# Antibody Fv edits against a Streptomyces acyl carrier protein

Target, the acyl carrier protein: MDNTYERLVDILTDKFEIPAAHIDPQATLGELELDSLSAVELFVTLQDHYDVELDDSYASPDTSLETLASLVGTQLAAVRADRQ

Starting Fv: VH: QVQLQQSDAELVKPGASVKISCKASGYTSTDFLIHWAKQKPEQGLEWIGYIDTFEDSTKYNEKFKGKATLTADKSSSTAYMQLNSLTSEDSAVYFCKRGLFGHWGQGTTLTVSS VL: DIQMTQSPASLSVSVGETVTITCRASENINNWLAWYQQKQGKSPQLLVYAASILADGVPSRFSGSGSGTQYSLKINSLQSEDFGSYYCQHLYYSPYTFGGGTRLEIK

The two are predicted to dock like this:
């Protein structure tokens, strides 16, 4: 897993108090029992941390953690390329 | 300004197929997740399914498997829904919607007339 | 499948009144619920998502609440532009079913 995934795991365990035993790349937001407000807060937290915009279409119970980390990574790469 | 633009109304004969398009514009991401819904006159809304271009996956309401086929073209930011073996029960307005919390297209009226 | 039971089916009220529309889910949907407004001949428009968060541009007279299986949309001080149809939709596990709708009419 890339650095983005590791950060996502930290946020889930620290801010959202998800037991680390329940976290793996294939787990979805719904399987982690995040409610819709928590999913929105997670997206806001990630956007603030990385200073990127994330498409809220993916704030969905079906979204896996590896997909979310990949979405962040894709947006972060795009922002950095634009600034160069 | 984000926008979903759907293709024009269709009048078709029973047994035919139709392909309805939904073009996304004004979004920063080239990937999209598009939901589709059906609304018959004086009836409620039914969720048909979604297509996710980031995961290259689709999900269907079981009721519409075999009836609807969802595809997409990322280069044109366009999602498509093909409806097969049309009957009068397929006459409805069909909507696309981006994501779970997103905006709706304007709707495409399908009339299947014998 | 998760079933959404929306009530009332229709309601006649006057401008300035307060209205509450309810949706009951057949199982816990963990606030994965949206409310839409649909004017006749138009597409639905998002009012509320995550059960309680107002979409951008939605007037503060609209509010969503609830948890578990019971959810409500409240419209304070109805305006003439608020008449139309309202739908809830759960966004938890597919299929993402809608409530049967509520037609809000001028008394």
């Amino acid at each position: 897993m890339d650095n983005t995934y590791e950060r996502l795991v930290d946020i889930l365990t620290d801010k959202f108090e998800i037991p680390a035993a329940h976290i793996d790349p294939q787990a979805t937001l719904g399987e982690l029992e995040l409610d819709s407000l928590s999913a929105v807060e997670l997206f806001v937290t990630l956007q603030d941390h990385y200073d990127v915009e994330l498409d809220d279409s993916y704030a969905s119970p079906d979204t896996s953690l590896e997909t979310l980390a990949s979405l962040v990574g894709t947006q972060l790469a795009a922002v950095r390329a634009d600034r160069q | 300004q984000v926008q979903l633009q759907q293709s024009d109304a269709e009048l078709v004969k029973p047994g035919a197929s139709v392909k309805i398009s939904c073009k996304a514009s004004g979004y920063t991401s080239t990937d999209f997740l598009i939901h589709w819904a059906k609304q018959k006159p004086e009836q409620g809304l039914e969720w048909i399914g979604y297509i996710d271009t980031f995961e290259d996956s689709t999900k269907y309401n079981e009721k519409f498997k075999g009836k609807a086929t969802l595809t997409a073209d990322k280069s044109s930011s366009t999602a498509y829904m093909q409806l097969n073996s049309l009957t009068s029960e397929d006459s409805a307005v069909y909507f696309c919607k981006r994501g779970l919390f997103g905006h709706w297209g304007q709707g495409t009226t399908l009339t299947v007339s014998s | 499948d998760i079933q959404m039971t929306q009530s009332p089916a229709s309601l006649s009220v006057s401008v300035g009144e307060t209205v509450t529309i309810t949706c009951r889910a057949s199982e816990n949907i963990n606030n994965w619920l949206a409310w839409y407004q649909q004017k006749q001949g138009k597409s639905p428009q998002l009012l509320v998502y995550a059960a309680s968060i107002l979409a951008d541009g939605v007037p503060s007279r609209f509010s969503g609440s609830g948890s578990g299986t019971q959810y409500s949309l409240k419209i304070n001080s109805l305006q003439s532009e608020d008449f139309g149809s309202y739908y809830c939709q759960h966004l938890y596990y597919s299929p993402y079913t809608f409530g049967g709708g509520t037609r809000l009419e001028i008394k």

The site spans the target's Leu34–Val40 stretch, its Asp55–Asp62 loop and the helix bearing Thr67 and Leu71. All structures and outcomes here are computed predictions, with nothing measured in an assay.

Binder residues are tagged VH or VL and numbered sequentially along each chain; untagged residues are the target's. Each mutant is built from and compared with the reference, the best design so far.

## CDR3 loops and the light-chain face

VH L33A + VH G99L + VL A50L is predicted to impair binding. Originally, VH Leu33 rests against Tyr58, VH Gly99 grazes Ser57 and VL Ala50 meets Ser36 and Leu37. The mutant has no reliable placement, so lost packing and crowding are only guesses.

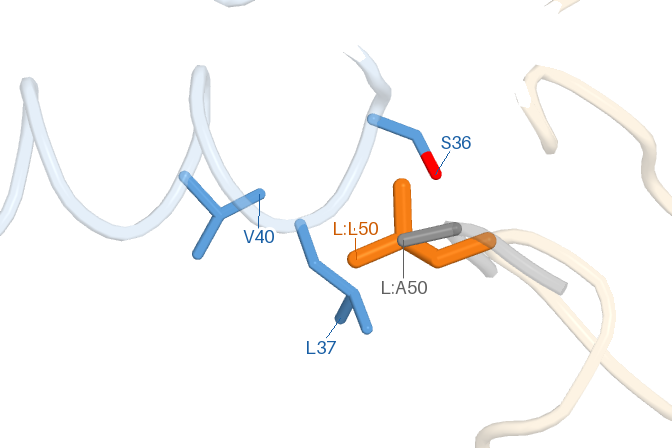
VL A50L beside Ser36, Leu37 and Val40, with the old side chain gray, the new one orange and target residues blue. These views use one predicted model apiece and draw its polar contacts as dashes; a bond that most other predictions lack is treated as absent in the text.

VL L91F leaves predicted binding about the same. Either side chain only brushes Pro61, so the ring seems to add little. Elsewhere, VL Tyr93 loses its hydrogen bond to the Gly30 backbone.

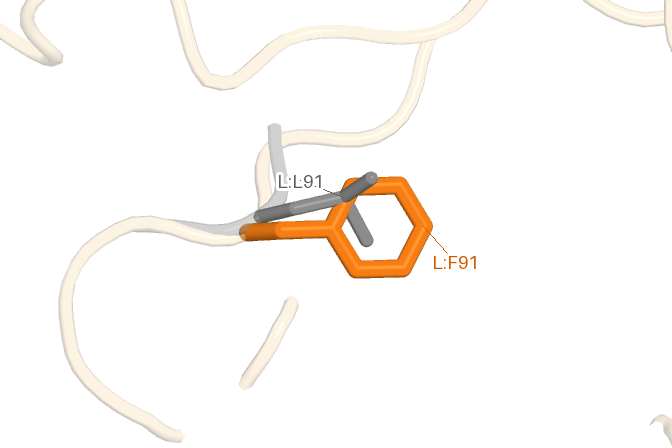
VL L91F, with no target residue close enough to draw.

VH L100D also makes no appreciable difference to the modelled interface. Leucine lies against Ser60, whereas aspartate merely skims Ser57, Ala59 and Ser60. The VL Tyr93 hydrogen bond disappears again, suggesting that neither it nor the leucine's packing is essential.

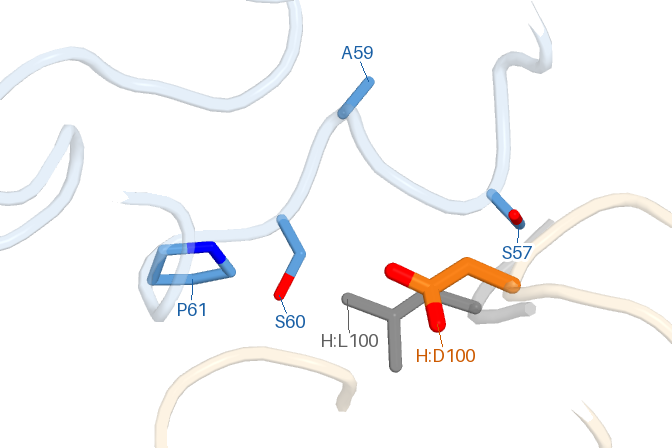
VH L100D near Ser57, Ala59, Ser60 and Pro61.

VH T28W + VL N30S + VL W32Q is expected to be a weaker binder. VH Thr28 has no steady contact to lose, but VL Asn30 engages Asp35 and Ser36, and VL Trp32 bridges the Leu34–Ala39 and Ala59–Pro61 segments. Losing that broad ring is a plausible cause, though the edits are mixed and the mutant's position is uncertain.

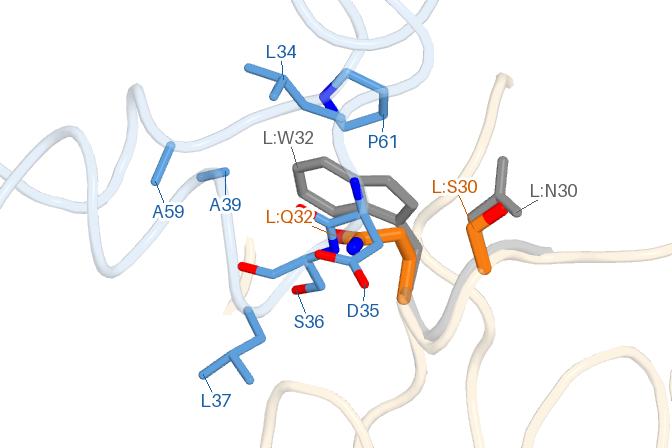
VL W32Q + VL N30S near Asp35, Ser36, Ala39 and Pro61, with the mutant laid onto the earlier design's pose.

With VH D31R + VL I53D + VL Y93N, the modelled interface deteriorates. In the reference, VH Asp31 grazes Asp55 and Tyr58, VL Ile53 covers Leu37, and VL Tyr93 hydrogen-bonds to the Gly30 backbone. A carboxylate would suit greasy Leu37 poorly, but no dependable pose emerges to check this.

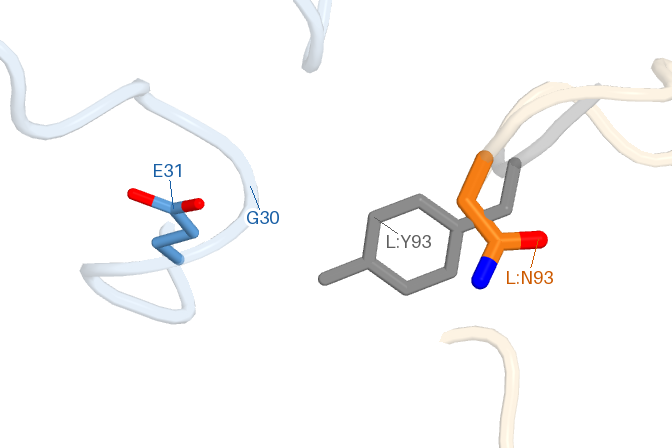
VL Y93N near Gly30 and Glu31.

VH L100N + VL Y49R + VL L91Y is predicted to boost binding greatly and becomes the reference. VH Asn100 trades leucine's Ser60 packing for hydrogen bonds along the Ser57–Ala59 backbone. At framework position VL 49, tyrosine's glancing Val40 contact gives way to an arginine salt bridge with Asp56. VL Tyr91 touches the target only lightly.

Around them, VH Phe101 settles against Asp56 and Ser57, VH Arg98 replaces VH Asp52 as Tyr58's hydrogen-bond partner, and VH Phe54 loses Thr67 and Ser70. An amide and a cation plausibly suit this acidic loop with its accessible backbone, although no edit is isolated.

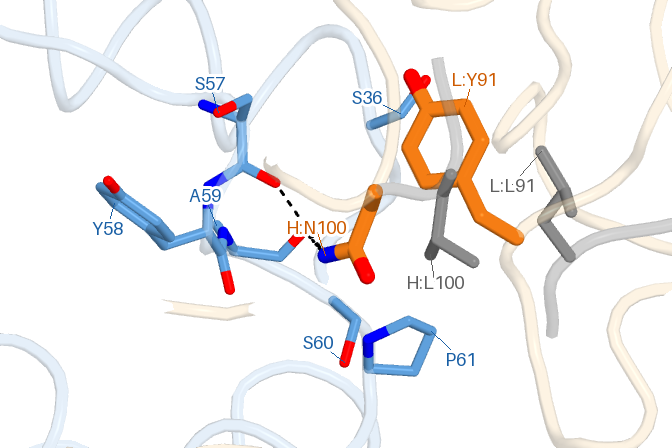
VH L100N + VL L91Y near Ser36 and the Ser57–Pro61 stretch.

## Around the Asp55–Asp62 loop and Leu37

VH S29R + VH L33I + VL I53A is predicted to destabilize the complex. VH Arg29 loses serine's faint contacts with Thr74 and Ala78, while VH Ile33 keeps Tyr58. VL Ala53 cannot reach Leu37 and Val40 as isoleucine does, and VL Trp32 slips off Ala59. Uncovering the hydrophobic pair may be the main cost.

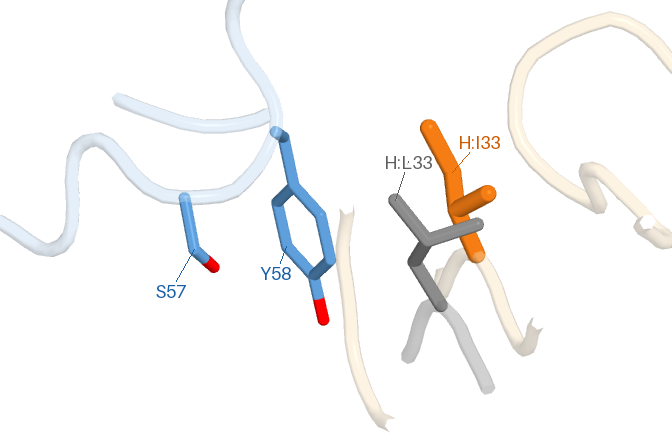
VH L33I beside Ser57 and Tyr58.

VH S29F + VL R49Y + VL Y93K is expected to be a much weaker binder. VH Phe29 finds no steady partner, restoring VL Tyr49 removes the Asp56 salt bridge, and VL Lys93 gives up tyrosine's packing against Pro61 and Asp62. VH Phe54 and VH Arg98 also lose their hold on Tyr58.

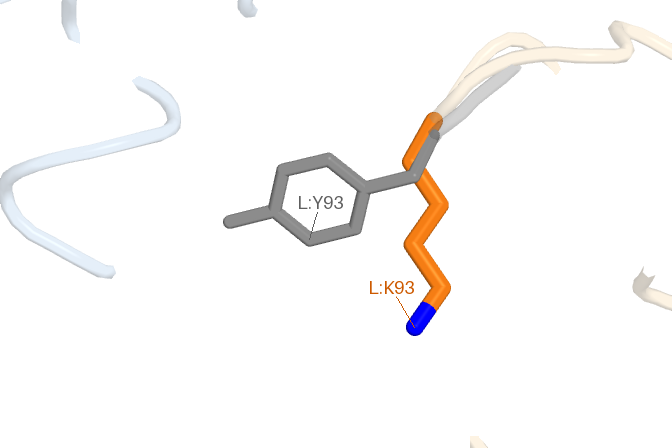
VL Y93K, with the old binder laid onto the new pose and no target residue close enough to draw.

For VH G99A + VL Y92V + VL Y93K, predicted binding is essentially unchanged. VH Ala99 firms up glycine's light contact with Ser57 and Tyr58, and VL Val92 keeps Pro61. VL Lys93 only brushes Asp62, and VL Trp32 loses Ala59. Lysine's being tolerated here makes the missing salt bridge a likelier culprit in the previous mutant.

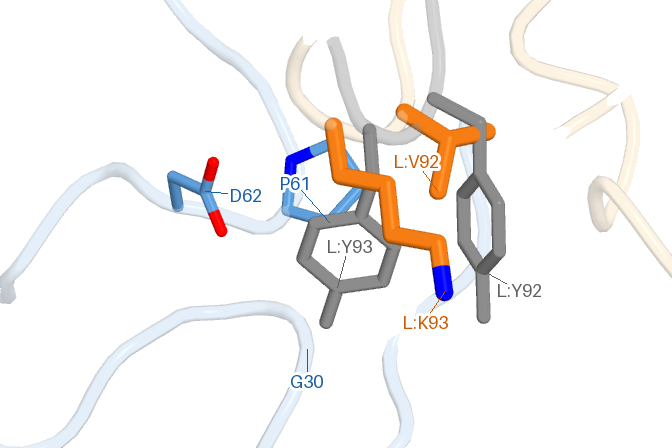
VL Y93K + VL Y92V near Gly30, Pro61 and Asp62.

VH S29D + VH G99T + VL I53Y is predicted to diminish binding. Yet VH Asp29 gains a hydrogen bond to Tyr58, VH Thr99 gains one to Ser57, and VL Tyr53 still covers Leu37 and Val40. The contacts do not explain this result.

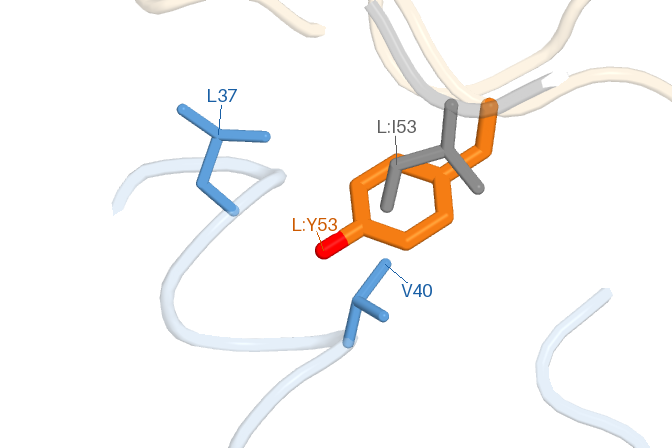
VL I53Y beside Leu37 and Val40.

The modelled interface deteriorates sharply with VH F101G + VL N30L. VL Leu30 preserves asparagine's Asp35 contact and main-chain hydrogen bond to Ser36. VH Gly101, however, leaves only a trace of the ring's packing against Asp56 and Ser57. That loss is the likelier cause, and a new salt bridge from VH Lys59 to Asp62 fails to compensate.

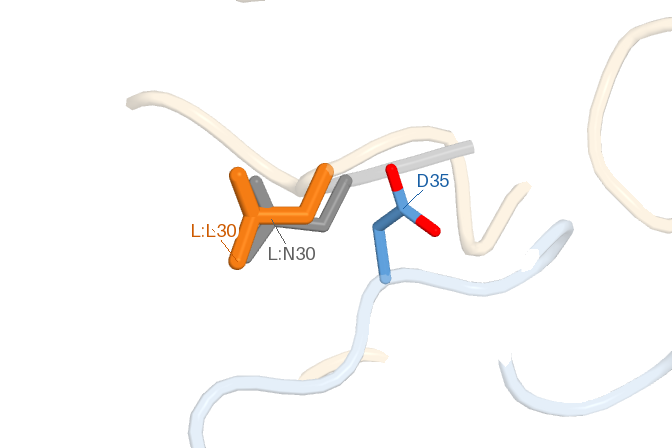
VL N30L next to Asp35.

## Tyr58, the neighbouring helix and the CDR1 loops

VH D31V is predicted to improve binding and is carried forward. Aspartate only skims Tyr58 and Thr74, whereas valine nestles against Tyr58 and Leu71. VH Asp52 takes back the Tyr58 hydrogen bond from VH Arg98, and VH Phe54 regains Thr67. This lone edit suggests that the patch prefers a compact hydrophobe to a charge.

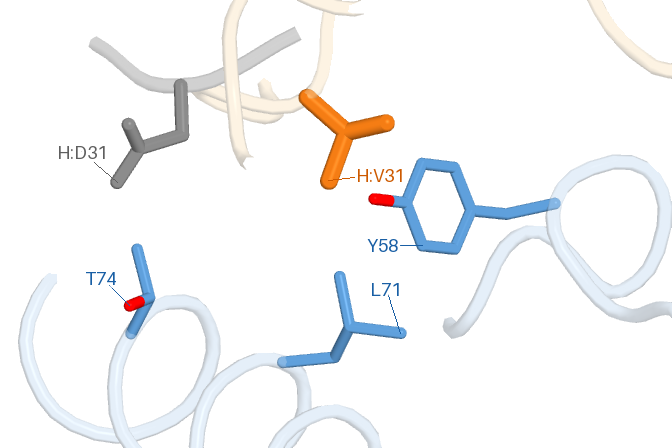
VH D31V near Tyr58, Leu71 and Thr74.

VH F54W + VL Y91I is predicted to impair binding severely. In the reference, VH Phe54 fits among Tyr58, Thr67, Ser70 and Leu71, while VL Tyr91 grazes Ser36 and Ala59–Pro61. Tryptophan may be too bulky, but the mutant cannot be placed reliably and the VL edit may contribute.

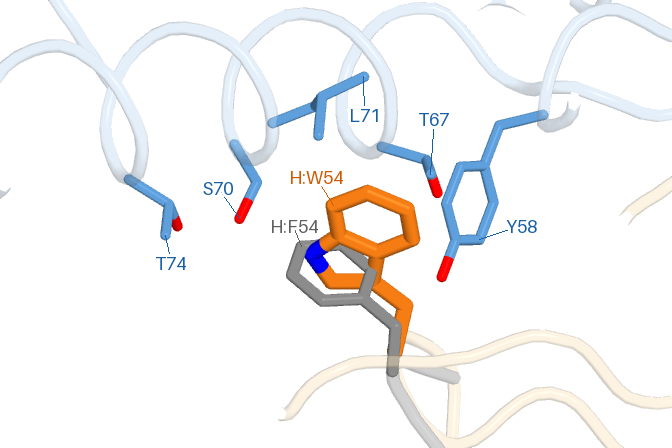
VH F54W among Tyr58, Thr67, Ser70, Leu71 and Thr74.

VH F54L + VL Y92D is expected to be a far weaker binder, again without a trustworthy pose. Leucine lacks phenylalanine's flat face for that same patch, and aspartate replaces the VL tyrosine lying against Pro61. Both VH 54 mutants hint that phenylalanine fits best, though each carries a second edit.

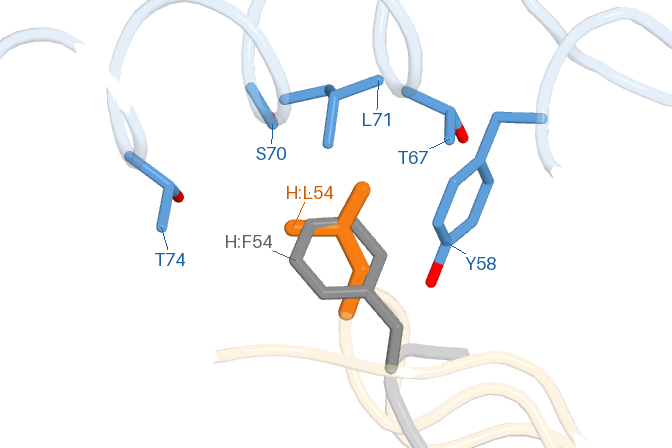
VH F54L among Tyr58, Thr67, Ser70, Leu71 and Thr74.

VH L33P + VH F101D + VL Y96N is predicted to destabilize the complex substantially. VH Pro33 retains the Tyr58 contact, and VL Asn96 loses only a faint touch on Ser60. VH Asp101 keeps Ser57 but gives up Asp56 and sits near Asp55, where repulsion is likely. VH Phe54 and VH Asn100 both lose their grip on Tyr58.

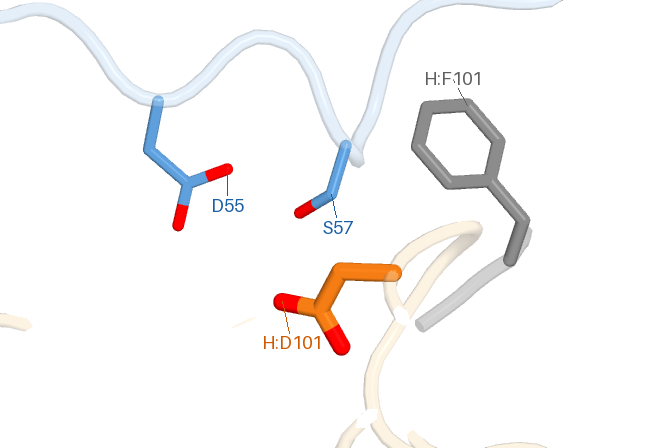
VH F101D near Asp55 and Ser57, with the old binder laid onto the new pose.

With VH E55N + VL Y91G + VL Y96F, the modelled interface deteriorates markedly. The shorter VH Asn55 loses glutamate's hydrogen bond to Thr67. VL Gly91 retains only a light Pro61 contact, and VL Phe96 brushes Asp62 instead of Ser60. VH Val31 and VH Phe54 leave Tyr58 as other CDR-H1 contacts form, suggesting a shifted pose that any of the edits could cause.

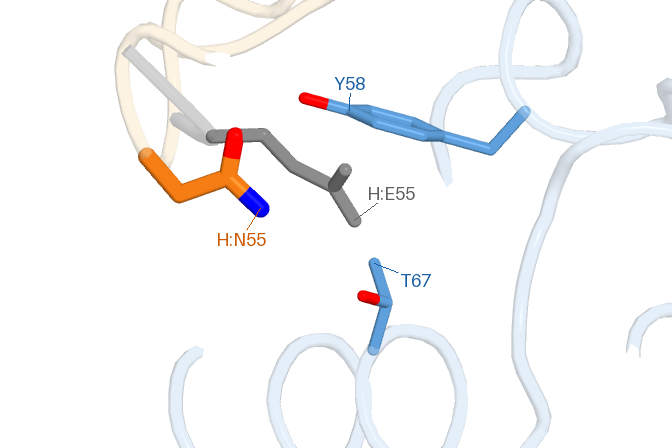
VH E55N near Tyr58 and Thr67.

VH L33P + VL N31G is expected to be a stronger binder and becomes the reference. VH Pro33 meets Tyr58 as leucine does, and VL Gly31 keeps asparagine's backbone hydrogen bond to Ser36. The unchanged contacts offer no explanation, though altered loop geometry might. Proline's presence here also points toward the other edits in its earlier, much poorer mutant.

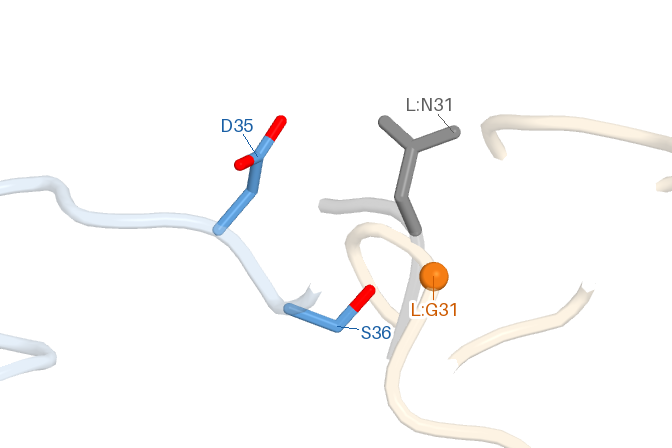
VL N31G beside Asp35 and Ser36.

## The whole interface

That last reference is the best design overall, with a confidently modelled interface and far stronger predicted binding than the start. It carries VH D31V + L33P + L100N and VL N31G + Y49R + L91Y.

Final Fv: VH: QVQLQQSDAELVKPGASVKISCKASGYTSTVFPIHWAKQKPEQGLEWIGYIDTFEDSTKYNEKFKGKATLTADKSSSTAYMQLNSLTSEDSAVYFCKRGNFGHWGQGTTLTVSS VL: DIQMTQSPASLSVSVGETVTITCRASENINGWLAWYQQKQGKSPQLLVRAASILADGVPSRFSGSGSGTQYSLKINSLQSEDFGSYYCQHYYYSPYTFGGGTRLEIK

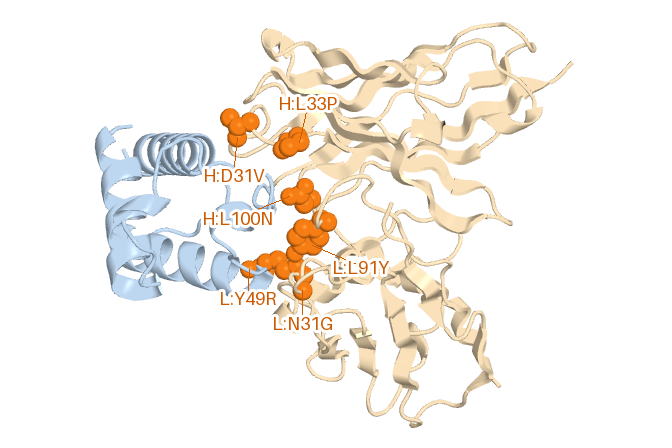
The final complex, with the target pale blue, the binder pale orange and side chains that differ from the start as orange spheres.

Around Tyr58 and Leu71, the predictions favor close nonpolar packing from VH Val31, Phe32, Pro33 and Phe54, edged by hydrogen bonds from VH Asp52 to Tyr58 and VH Glu55 to Thr67. Along the acidic loop, they favor VH Arg98 opposite Asp55, VL Arg49 opposite Asp56, an amide at VH 100 for the backbone and a ring at VH 101. Across the rest of the site, they favor broad VL Trp32, hydrophobic VL Ile53 over Leu37 and Val40, and main-chain bonds from VL 30 and 31 to Ser36.

They disfavor designs that put an acid or glycine at VH 101, resize VH Phe54, drop the Asp56 salt bridge or uncover Leu37. These cautions come from combined edits, so the clearest single lesson remains valine in place of aspartate at VH 31.